A binder for this site on contactin-associated protein-like 3 (isoform X1, from Boreoeutheria) faces a mixed chemical problem. The target's strands and loops display greasy and aromatic side chains among positively charged lysines and arginines, so the binder must cover nonpolar surface while leaving the charges with partners or water.

Target sequence: MASVAWAVLRVLLLLPTQTWSPVGAGNPPGDCDAPLASALPRSSFSSSSELSSSHGPGFSRLNRRDGAGGWTPLVSNKYQWLQIDLGERMEVTAVATQGGYGSSDWVTSYLLMFSDGGRNWKQYRREESIWGFPGNTNADSVVHYRLQPPFEARFLRFLPLAWNPRGRIGMRIEVYGCAYSKWPLLPV

Starting minibinder, 86 residues: MKKLSKEERKKLIEKVKERVKEKYPGKKVEVLDVPSPNGDMEVLVFVEDDDGDVPLYYVLDLNKDPVVAKVIYINTGEKEIEYYDI

Here is the predicted structure of the unmutated complex.
């Protein structure tokens, strides 16, 4: 049954073809850990800059190999960001990162910022301190972190702090969560 | 290339924080000393505005007299220059 879709989806496919509408809608049972980025179009991804048209943010989905195999900014420095628009306010419970496929380009630590409107951003904190995530140590291993605490937001930015000194910033990402549960619209 | 003691770095970080508070009176300011591979001093600054956090990098060239800071507004890419007496 799935075999016909397998060949077509090899490039797309470490994530199932689930839409997050069925997983994210209607407040799923207690897990809240669906991949949110894998189903989004390339237009949901943006960045501060890109090294080339093949290194753009649209190539930054986890486990994908298309383009140059991940996002790389024009210049590898600490002032760059990779952004994802989840399309609506979501509960965000985990993140994962990879480096650039087939490259020496990977981020070894990063900050996470989030926003509802894409203009005003909050910095992710643990125990009320700015939290820097340890990142990748190679191009292809997935490094995953449960967020403690989780947050609710529409937009996220990954801000690289350090990367492979023998390479560049290279990044693929996933964001995990579920639809932000709203009870029926309440009168103001 | 000048290398600062831990105490000298702490004092310079406090000068940066003080200057930021002058720019953004009444705003909460958080600073983080960020490792730099080239011996430059980099300070990550968050200014808590009414509507969220504004991330700034202060990149201090300690080989200059006075010390030159390149201030980078991460979200917009805007840049400024500041000078510090050490």
């Amino acid at each position: 049954m799935a075999s016909v879709a397998w060949a077509v989806l090899r490039v797309l496919l470490l994530l199932p073809t689930q839409t997050w509408s069925p997983v994210g809608a209607g407040n799923p049972p207690g897990d809240c850990d669906a991949p949110l980025a894998s189903a989004l179009p390339r237009s949901s991804f943006s960045s501060s800059s890109e090294l080339s048209s093949s290194h753009g943010p649209g190539f930054s989905r986890l486990n994908r190999r298309d383009g140059a195999g991940g996002w790389t900014p024009l210049v590898s420095n600490k002032y760059q960001w990779l952004q994802i628009d989840l399309g609506e306010r979501m509960e965000v419970t985990a993140v994962a990162t990879q480096g650039g496929y087939g490259s020496s380009d990977w981020v070894t630590s990063y900050l996470l910022m989030f926003s509802d409107g894409g203009r005003n951003w909050k910095q992710y904190r643990r125990e009320e301190s700015i939290w820097g995530f340890p990142g990748n140590t190679n191009a292809d291993s997935v490094v995953h972190y449960r967020l403690q605490p989780p947050f609710e937001a529409r937009f996220l930015r990954f801000l690289p702090l350090a990367w492979n000194p023998r390479g560049r910033i290279g990044m693929r990402i996933e964001v995990y969560g579920c639809a932000y549960s709203k009870w029926p619209l309440l009168p103001v | 290339m000048k290398k600062l003691s831990k105490e000298e770095r702490k004092k310079l970080i406090e000068k940066v924080k003080e200057r930021v508070k002058e720019k953004y009176p009444g705003k909460k300011v958080e600073v983080l000393d960020v490792p730099s591979p080239n011996g430059d001093m980099e300070v990550l600054v968050f200014v808590e505005d009414d509507d969220g956090d504004v991330p700034l990098y202060y990149v201090l060239d300690l080989n200059k007299d006075p010390v030159v800071a390149k201030v980078i507004y991460i979200n917009t890419g805007e840049k400024e220059i500041e000078y510090y007496d050490i």

All structures and binding outcomes here are computed, and none is measured in an experiment. Each variant makes one substitution in the baseline, the best design so far, and is compared with it.

## Variant 1: D53L

Q: Binder Asp53, in strand 3, pairs backbones with target Trp121, hydrogen-bonds to the Gln123 backbone and forms a salt bridge with Arg125. Is D53L likely to strengthen binding?

A: No, it is predicted to weaken binding greatly, and the baseline stays. The variant cannot be placed reliably on the target. Leucine probably gives up aspartate's polar contacts without offering anything in return.

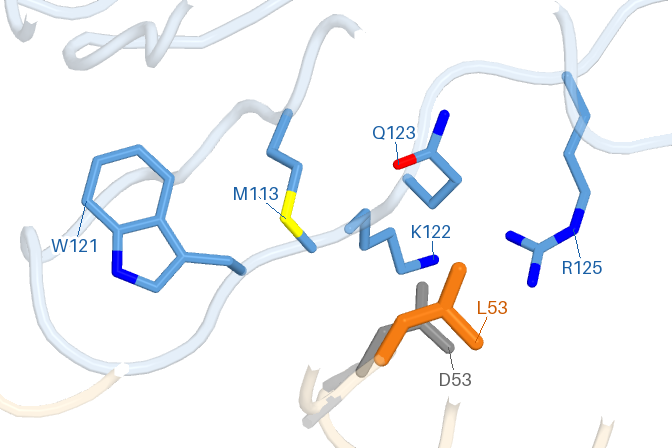
D53L is overlaid on the earlier pose, with the old side chain gray, the new one orange and target residues, including Trp121, Gln123 and Arg125, blue. Throughout, dashed lines are the polar contacts of just the one model drawn; the description keeps to bonds found in a majority of the models.

## Variant 2: Y57R

Q: Binder Tyr57, also in strand 3, rests against target Lys78 and Tyr79. True or false: Y57R would boost affinity.

A: False; predicted affinity drops sharply, so tyrosine stays. No dependable pose emerges, but a positive charge beside target Lys78 is a plausible cause.

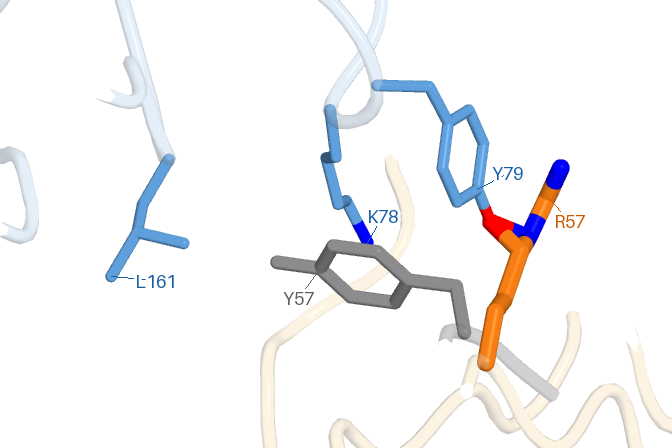
Y57R is shown with target Lys78, Tyr79 and Leu161.

## Variant 3: N75G

Q: Asn75, in a binder loop, hydrogen-bonds to target Arg157. How would binding shift with N75G?

A: It is predicted to weaken, and the substitution is dropped. The bound arrangement is uncertain. Glycine removes the amide and may also loosen the loop.

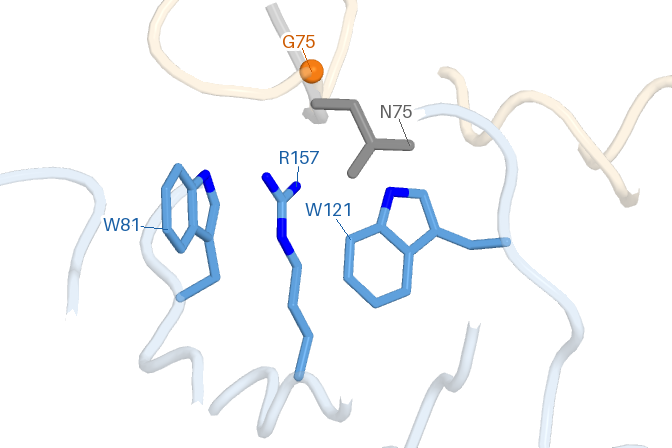
N75G is shown with target Trp81, Trp121 and Arg157.

## Variant 4: D53N

Q: Binder Asp53 engages target Trp121, Gln123 and Arg125. Does the D53N variant bind less or more avidly than the baseline?

A: Less avidly, by prediction, so the baseline holds. Again the pose is unreliable. Asparagine loses the charge but can still hydrogen-bond, which may explain why it costs less than leucine.

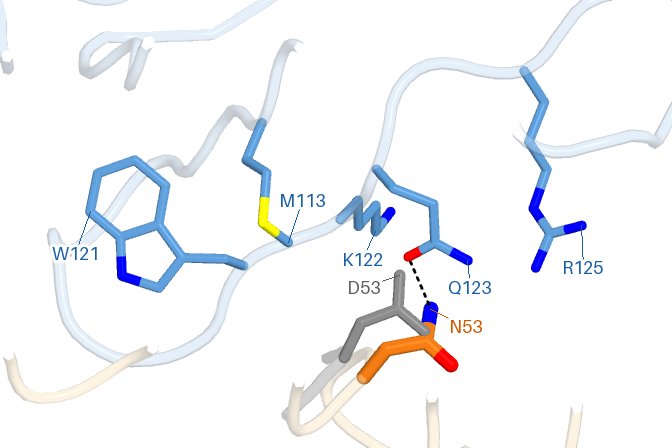
D53N is shown with target Trp121, Gln123 and Arg125.

## Variant 5: V34T

Q: Val34, in a binder loop, leans on target Lys78. True or false: V34T makes this a weaker binder.

A: False; predicted binding becomes much stronger, and V34T joins the baseline. Thr34 keeps the packing and adds a hydrogen bond to Lys78, although binder Asn75 loses its bond to target Arg157. Threonine probably suits this spot because it offers a hydroxyl within valine's compact shape.

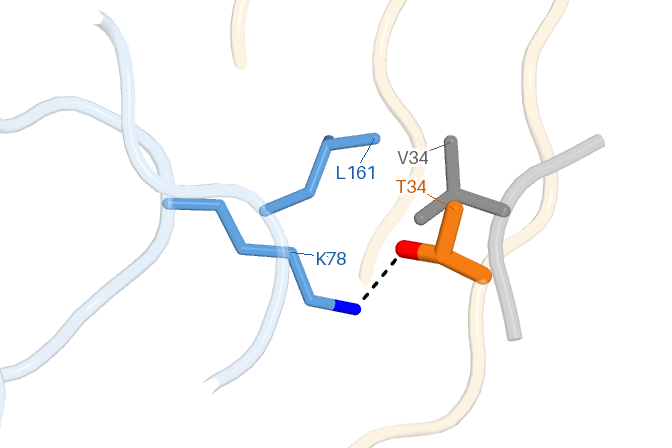
V34T is shown with target Lys78 and Leu161.

## Variant 6: K28G

Q: Lys28, in a binder loop, only grazes target Glu128. Is K28G worth making?

A: Not for binding; essentially no change is expected, and lysine stays. Gly28 has no lasting target contact. Elsewhere, hydrogen bonds to target Asn120 and Trp81 appear while one to Lys78 and some packing vanish, so gains and losses may cancel.

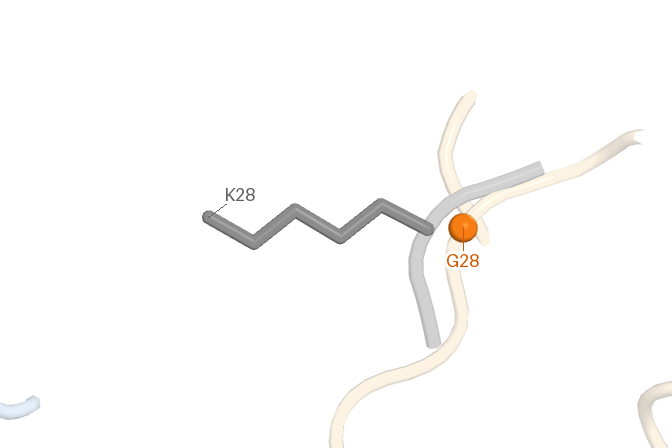
K28G is shown with the old binder overlaid on the new pose and no target residue near enough to draw.

## Variant 7: I72K

Q: Binder Ile72, in strand 4, sits against target Tyr79. Is I72K likely to strengthen binding?

A: No, a large loss is predicted, and isoleucine stays. Lys72 still touches Tyr79, and the binder even gains contacts with target Leu111, Met113 and Arg157. A flexible, charged chain may simply be a poorer cover for the ring.

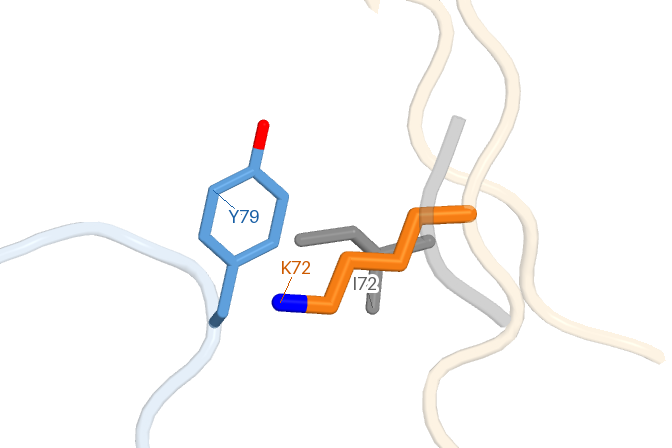
I72K is shown with target Tyr79.

## Variant 8: I72V

Q: True or false: I72V, which trims one carbon from the binder side chain touching target Tyr79, would boost affinity.

A: False; computed affinity falls steeply, and the variant is set aside. Val72 still meets Tyr79, as binder Val59 now does too, so the contacts do not explain the loss. Isoleucine's exact shape may matter.

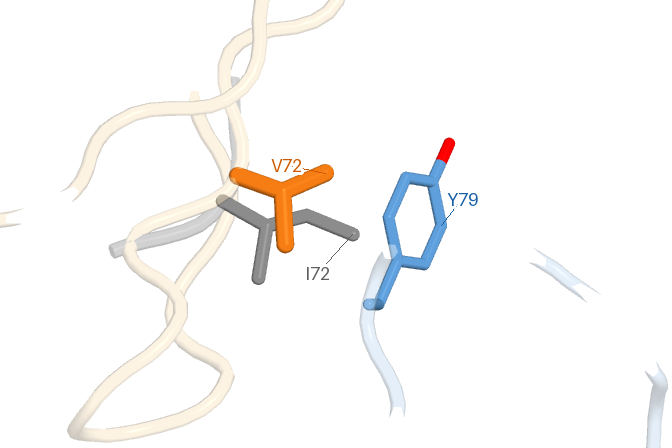
I72V is shown with target Tyr79.

## Variant 9: Y57M

Q: Binder Tyr57 lies against target Lys78 and Tyr79. How would binding shift with Y57M?

A: It is predicted to strengthen, and Y57M is carried forward with V34T. Met57 touches the same two residues. Binder Asn75 gains a backbone hydrogen bond to target Arg157, while binder Asp53 loses its salt bridge. A flexible, uncharged side chain may settle against Lys78 and Tyr79 more easily than a rigid ring.

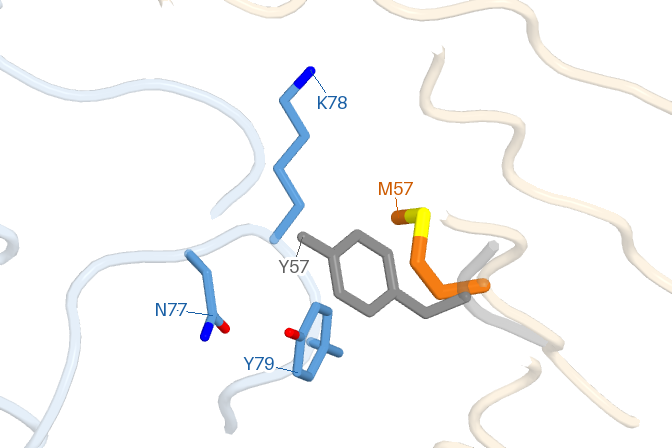
Y57M is shown with target Asn77, Lys78 and Tyr79.

## Variant 10: I72M

Q: Binder Ile72 still contacts target Tyr79. Does the I72M variant bind less or more avidly than the baseline?

A: Far less avidly, by prediction, so Ile72 remains. Met72 keeps the contact, while target Arg125 swaps its salt bridge from binder Glu48 to Asp53. Being nonpolar is apparently insufficient here: isoleucine's combination of length and branching probably provides the fit.

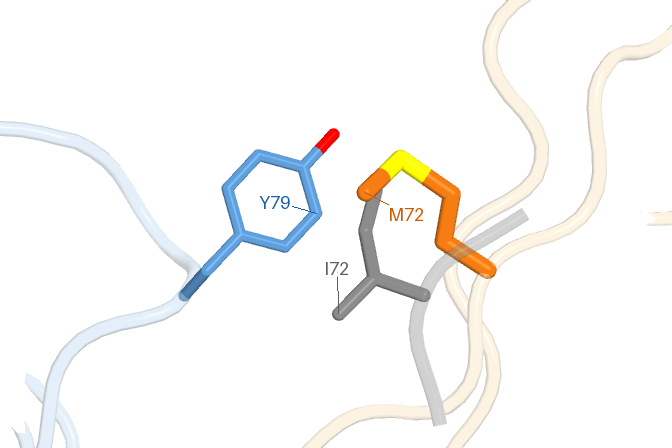
I72M is shown with target Tyr79.

## Variant 11: I74F

Q: Ile74, in a binder loop, also rests on target Tyr79. True or false: I74F makes this a weaker binder.

A: True; modelled binding is much weaker, and the substitution is dropped. Phe74 reaches target Tyr79, Trp81 and Leu159, but contacts with Met113, Lys122 and Arg125 are lost elsewhere. The bulky ring may gain local packing by prying another part of the interface away.

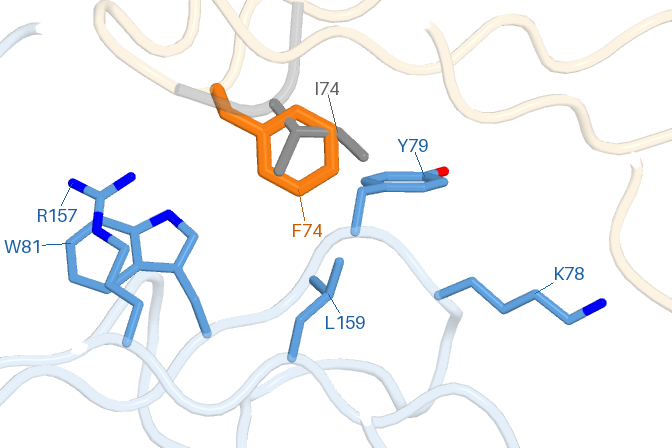
I74F is shown with target Tyr79, Trp81 and Leu159.

## Variant 12: E42Q

Q: Binder Glu42, in strand 2, lies along target Lys78 and forms a salt bridge with it. Is E42Q worth making?

A: Probably not; binding is predicted to fall, so glutamate stays. Gln42 hardly reaches Lys78, although binder Asp53 regains its salt bridge with target Arg125. Glutamine is nearly the same size as glutamate, which points to the missing charge as the cause.

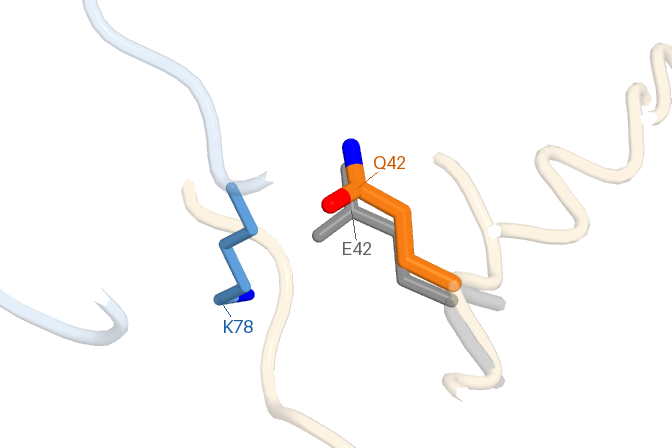
E42Q is shown with target Lys78.

## Variant 13: T34W

Q: Binder Thr34 both touches and hydrogen-bonds to target Lys78. Is T34W likely to strengthen binding?

A: No, it is expected to weaken binding greatly, and threonine stays. Trp34 contacts target Lys78 and Leu161 but loses the hydrogen bond. The added surface apparently cannot repay that loss or the cost of accommodating so large a ring.

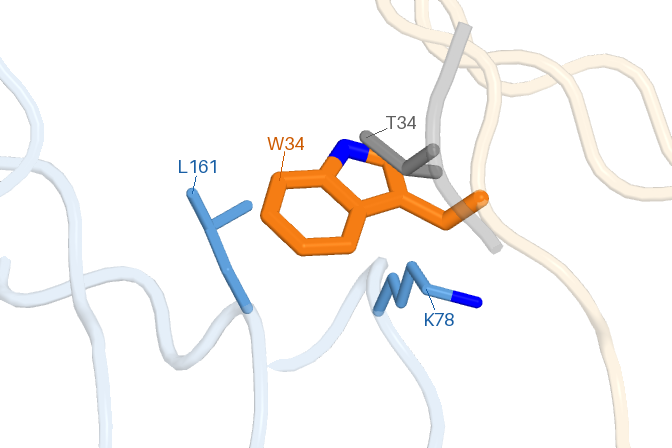
T34W is shown with target Lys78 and Leu161.

## Variant 14: E22K

Q: Binder Glu22, in helix 1, makes no persistent contact with the target. True or false: E22K would boost affinity.

A: False; predicted affinity stays about level, and the baseline is unchanged. Lys22 likewise finds no regular partner on the target, which is probably why reversing the charge matters so little.

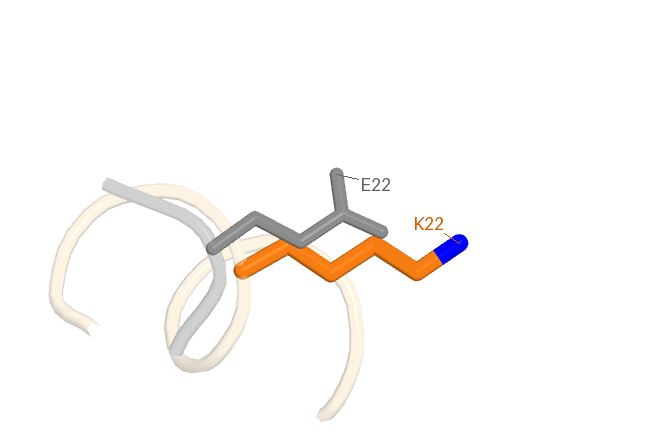
E22K is shown with no target residue near enough to draw.

## Variant 15: D53L

Q: Binder Asp53 now lacks its salt bridge, but pairs backbones with target Trp121, touches Lys122 and Gln123, and hydrogen-bonds to the Gln123 backbone. How would binding shift with D53L in this baseline?

A: It is again predicted to weaken greatly, and leucine is rejected. Leu53 keeps only the backbone pairing, and binder Glu48 loses its salt bridge with target Arg125. Since Asp53 has no bridge to lose here, the uncompensated loss of its other contacts may be the cause.

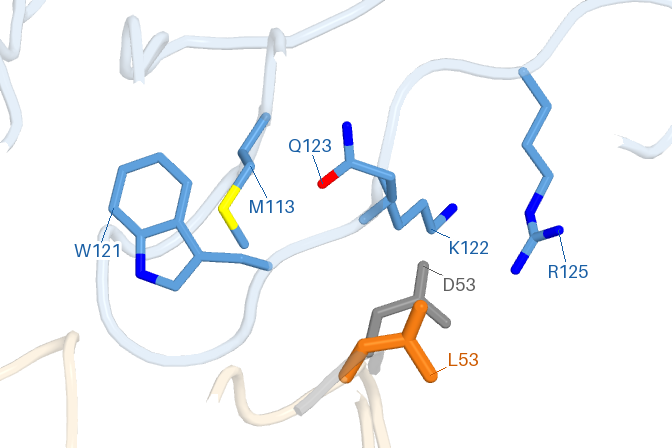
D53L is shown with target Trp121, Lys122, Gln123 and Arg125.

## Variant 16: I74V

Q: Binder Ile74 leans on target Tyr79. Does the I74V variant bind less or more avidly than the baseline?

A: About equally avidly, by prediction, so isoleucine is kept. Val74 preserves the Tyr79 contact. The extra carbon seems dispensable here, unlike at binder position 72.

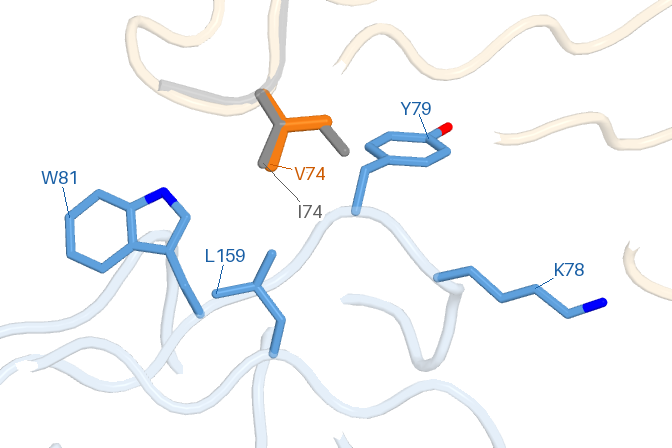
I74V is shown with target Tyr79, Trp81 and Leu159.

## Variant 17: D53Y

Q: Binder Asp53 contacts target Trp121, Lys122 and Gln123. True or false: D53Y makes this a weaker binder.

A: False; predicted binding strengthens, and D53Y enters the baseline. Tyr53 keeps only the backbone pairing with Trp121, as leucine does, but the pose shifts. Binder Leu44 now meets target Leu159, binder Asp49 makes a backbone hydrogen bond to target Asn120, and binder Asn75 bonds to the backbone of target Arg119. Some contacts with target Leu111, Met113 and Arg125 disappear. The benefit probably comes from this reseating, since tyrosine's own contacts do not explain it.

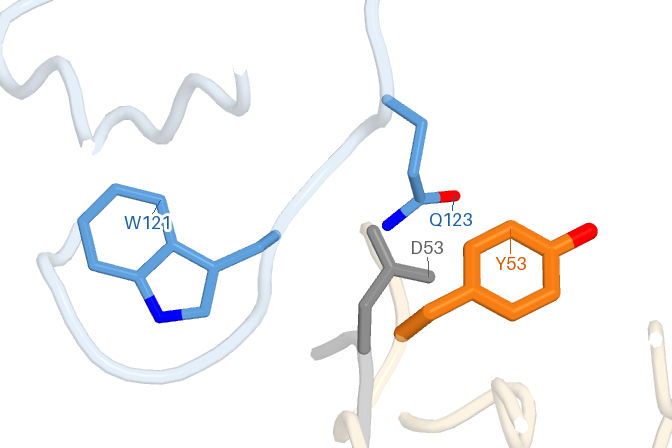
D53Y is shown with target Trp121 and Gln123, the old binder overlaid on the new pose.

## Variant 18: T34E

Q: In the shifted pose, binder Thr34 makes a backbone hydrogen bond to target Lys78. Is T34E worth making?

A: Probably not; binding is predicted to fall sharply, and threonine stays. Glu34 keeps that bond, but binder Pro35 loses its backbone bond to Lys78, and binder Glu42 trades its salt bridge for a backbone bond. A second long, acidic side chain may disturb the arrangement already holding this lysine.

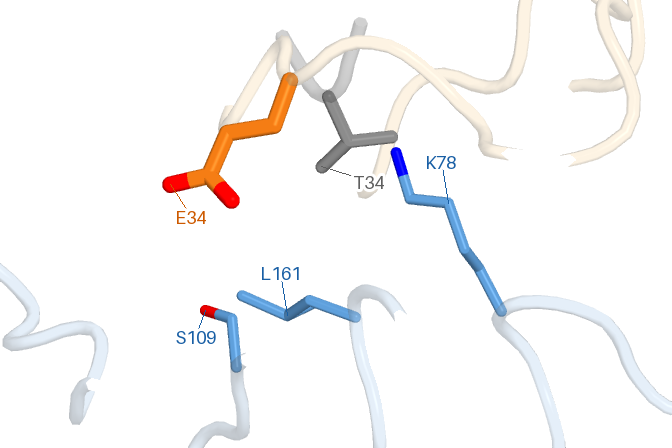
T34E is shown with target Lys78, Ser109 and Leu161.

## What this target wants

The best design is V34T/D53Y/Y57M. It is predicted to bind far better than the start, and its interface is modelled with confidence.

Final sequence: MKKLSKEERKKLIEKVKERVKEKYPGKKVEVLDTPSPNGDMEVLVFVEDDDGYVPLMYVLDLNKDPVVAKVIYINTGEKEIEYYDI

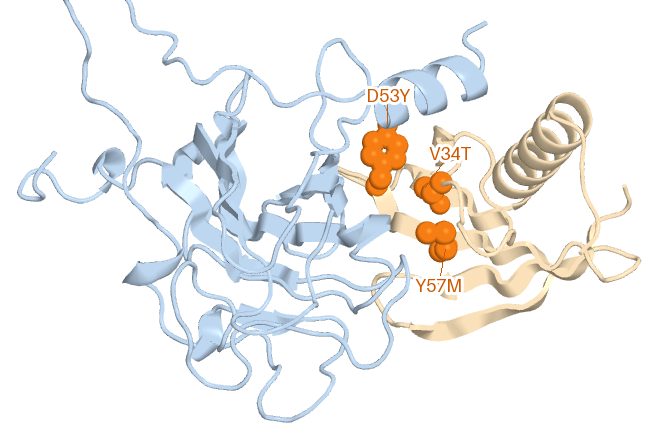
The final complex is shown with the target pale blue, the binder pale orange and the side chains that differ from the start as orange spheres.

The predictions favor a binder that fits closely around target Lys78 and Tyr79. Lys78 is best served by a negative charge at binder position 42 and a compact, polar threonine at 34, supported by the backbone of Pro35. Flexible, uncharged methionine at 57 spans both target residues. Against Tyr79, isoleucine at 72 outperforms every replacement tried, while 74 accepts either isoleucine or valine.

Across the site, binder position 53 pairs backbones with target Trp121. Tyrosine is favored there, apparently through a changed pose, with aspartate next. Asparagine is preferred to glycine at binder position 75, where it bonds to target Arg119 and Arg157. Binder Glu30, Leu44, Phe46 and Asp49 complete the modelled interface, though no variant tests them.

The predictions argue against leucine or asparagine at binder position 53, arginine at 57, neutralizing 42, glutamate at 34, and large rings at 34 or 74. The substitutions at peripheral positions 22 and 28 change little. Above all, a side chain that touches more of this target is not necessarily better, because it can cost the binder contacts it already has.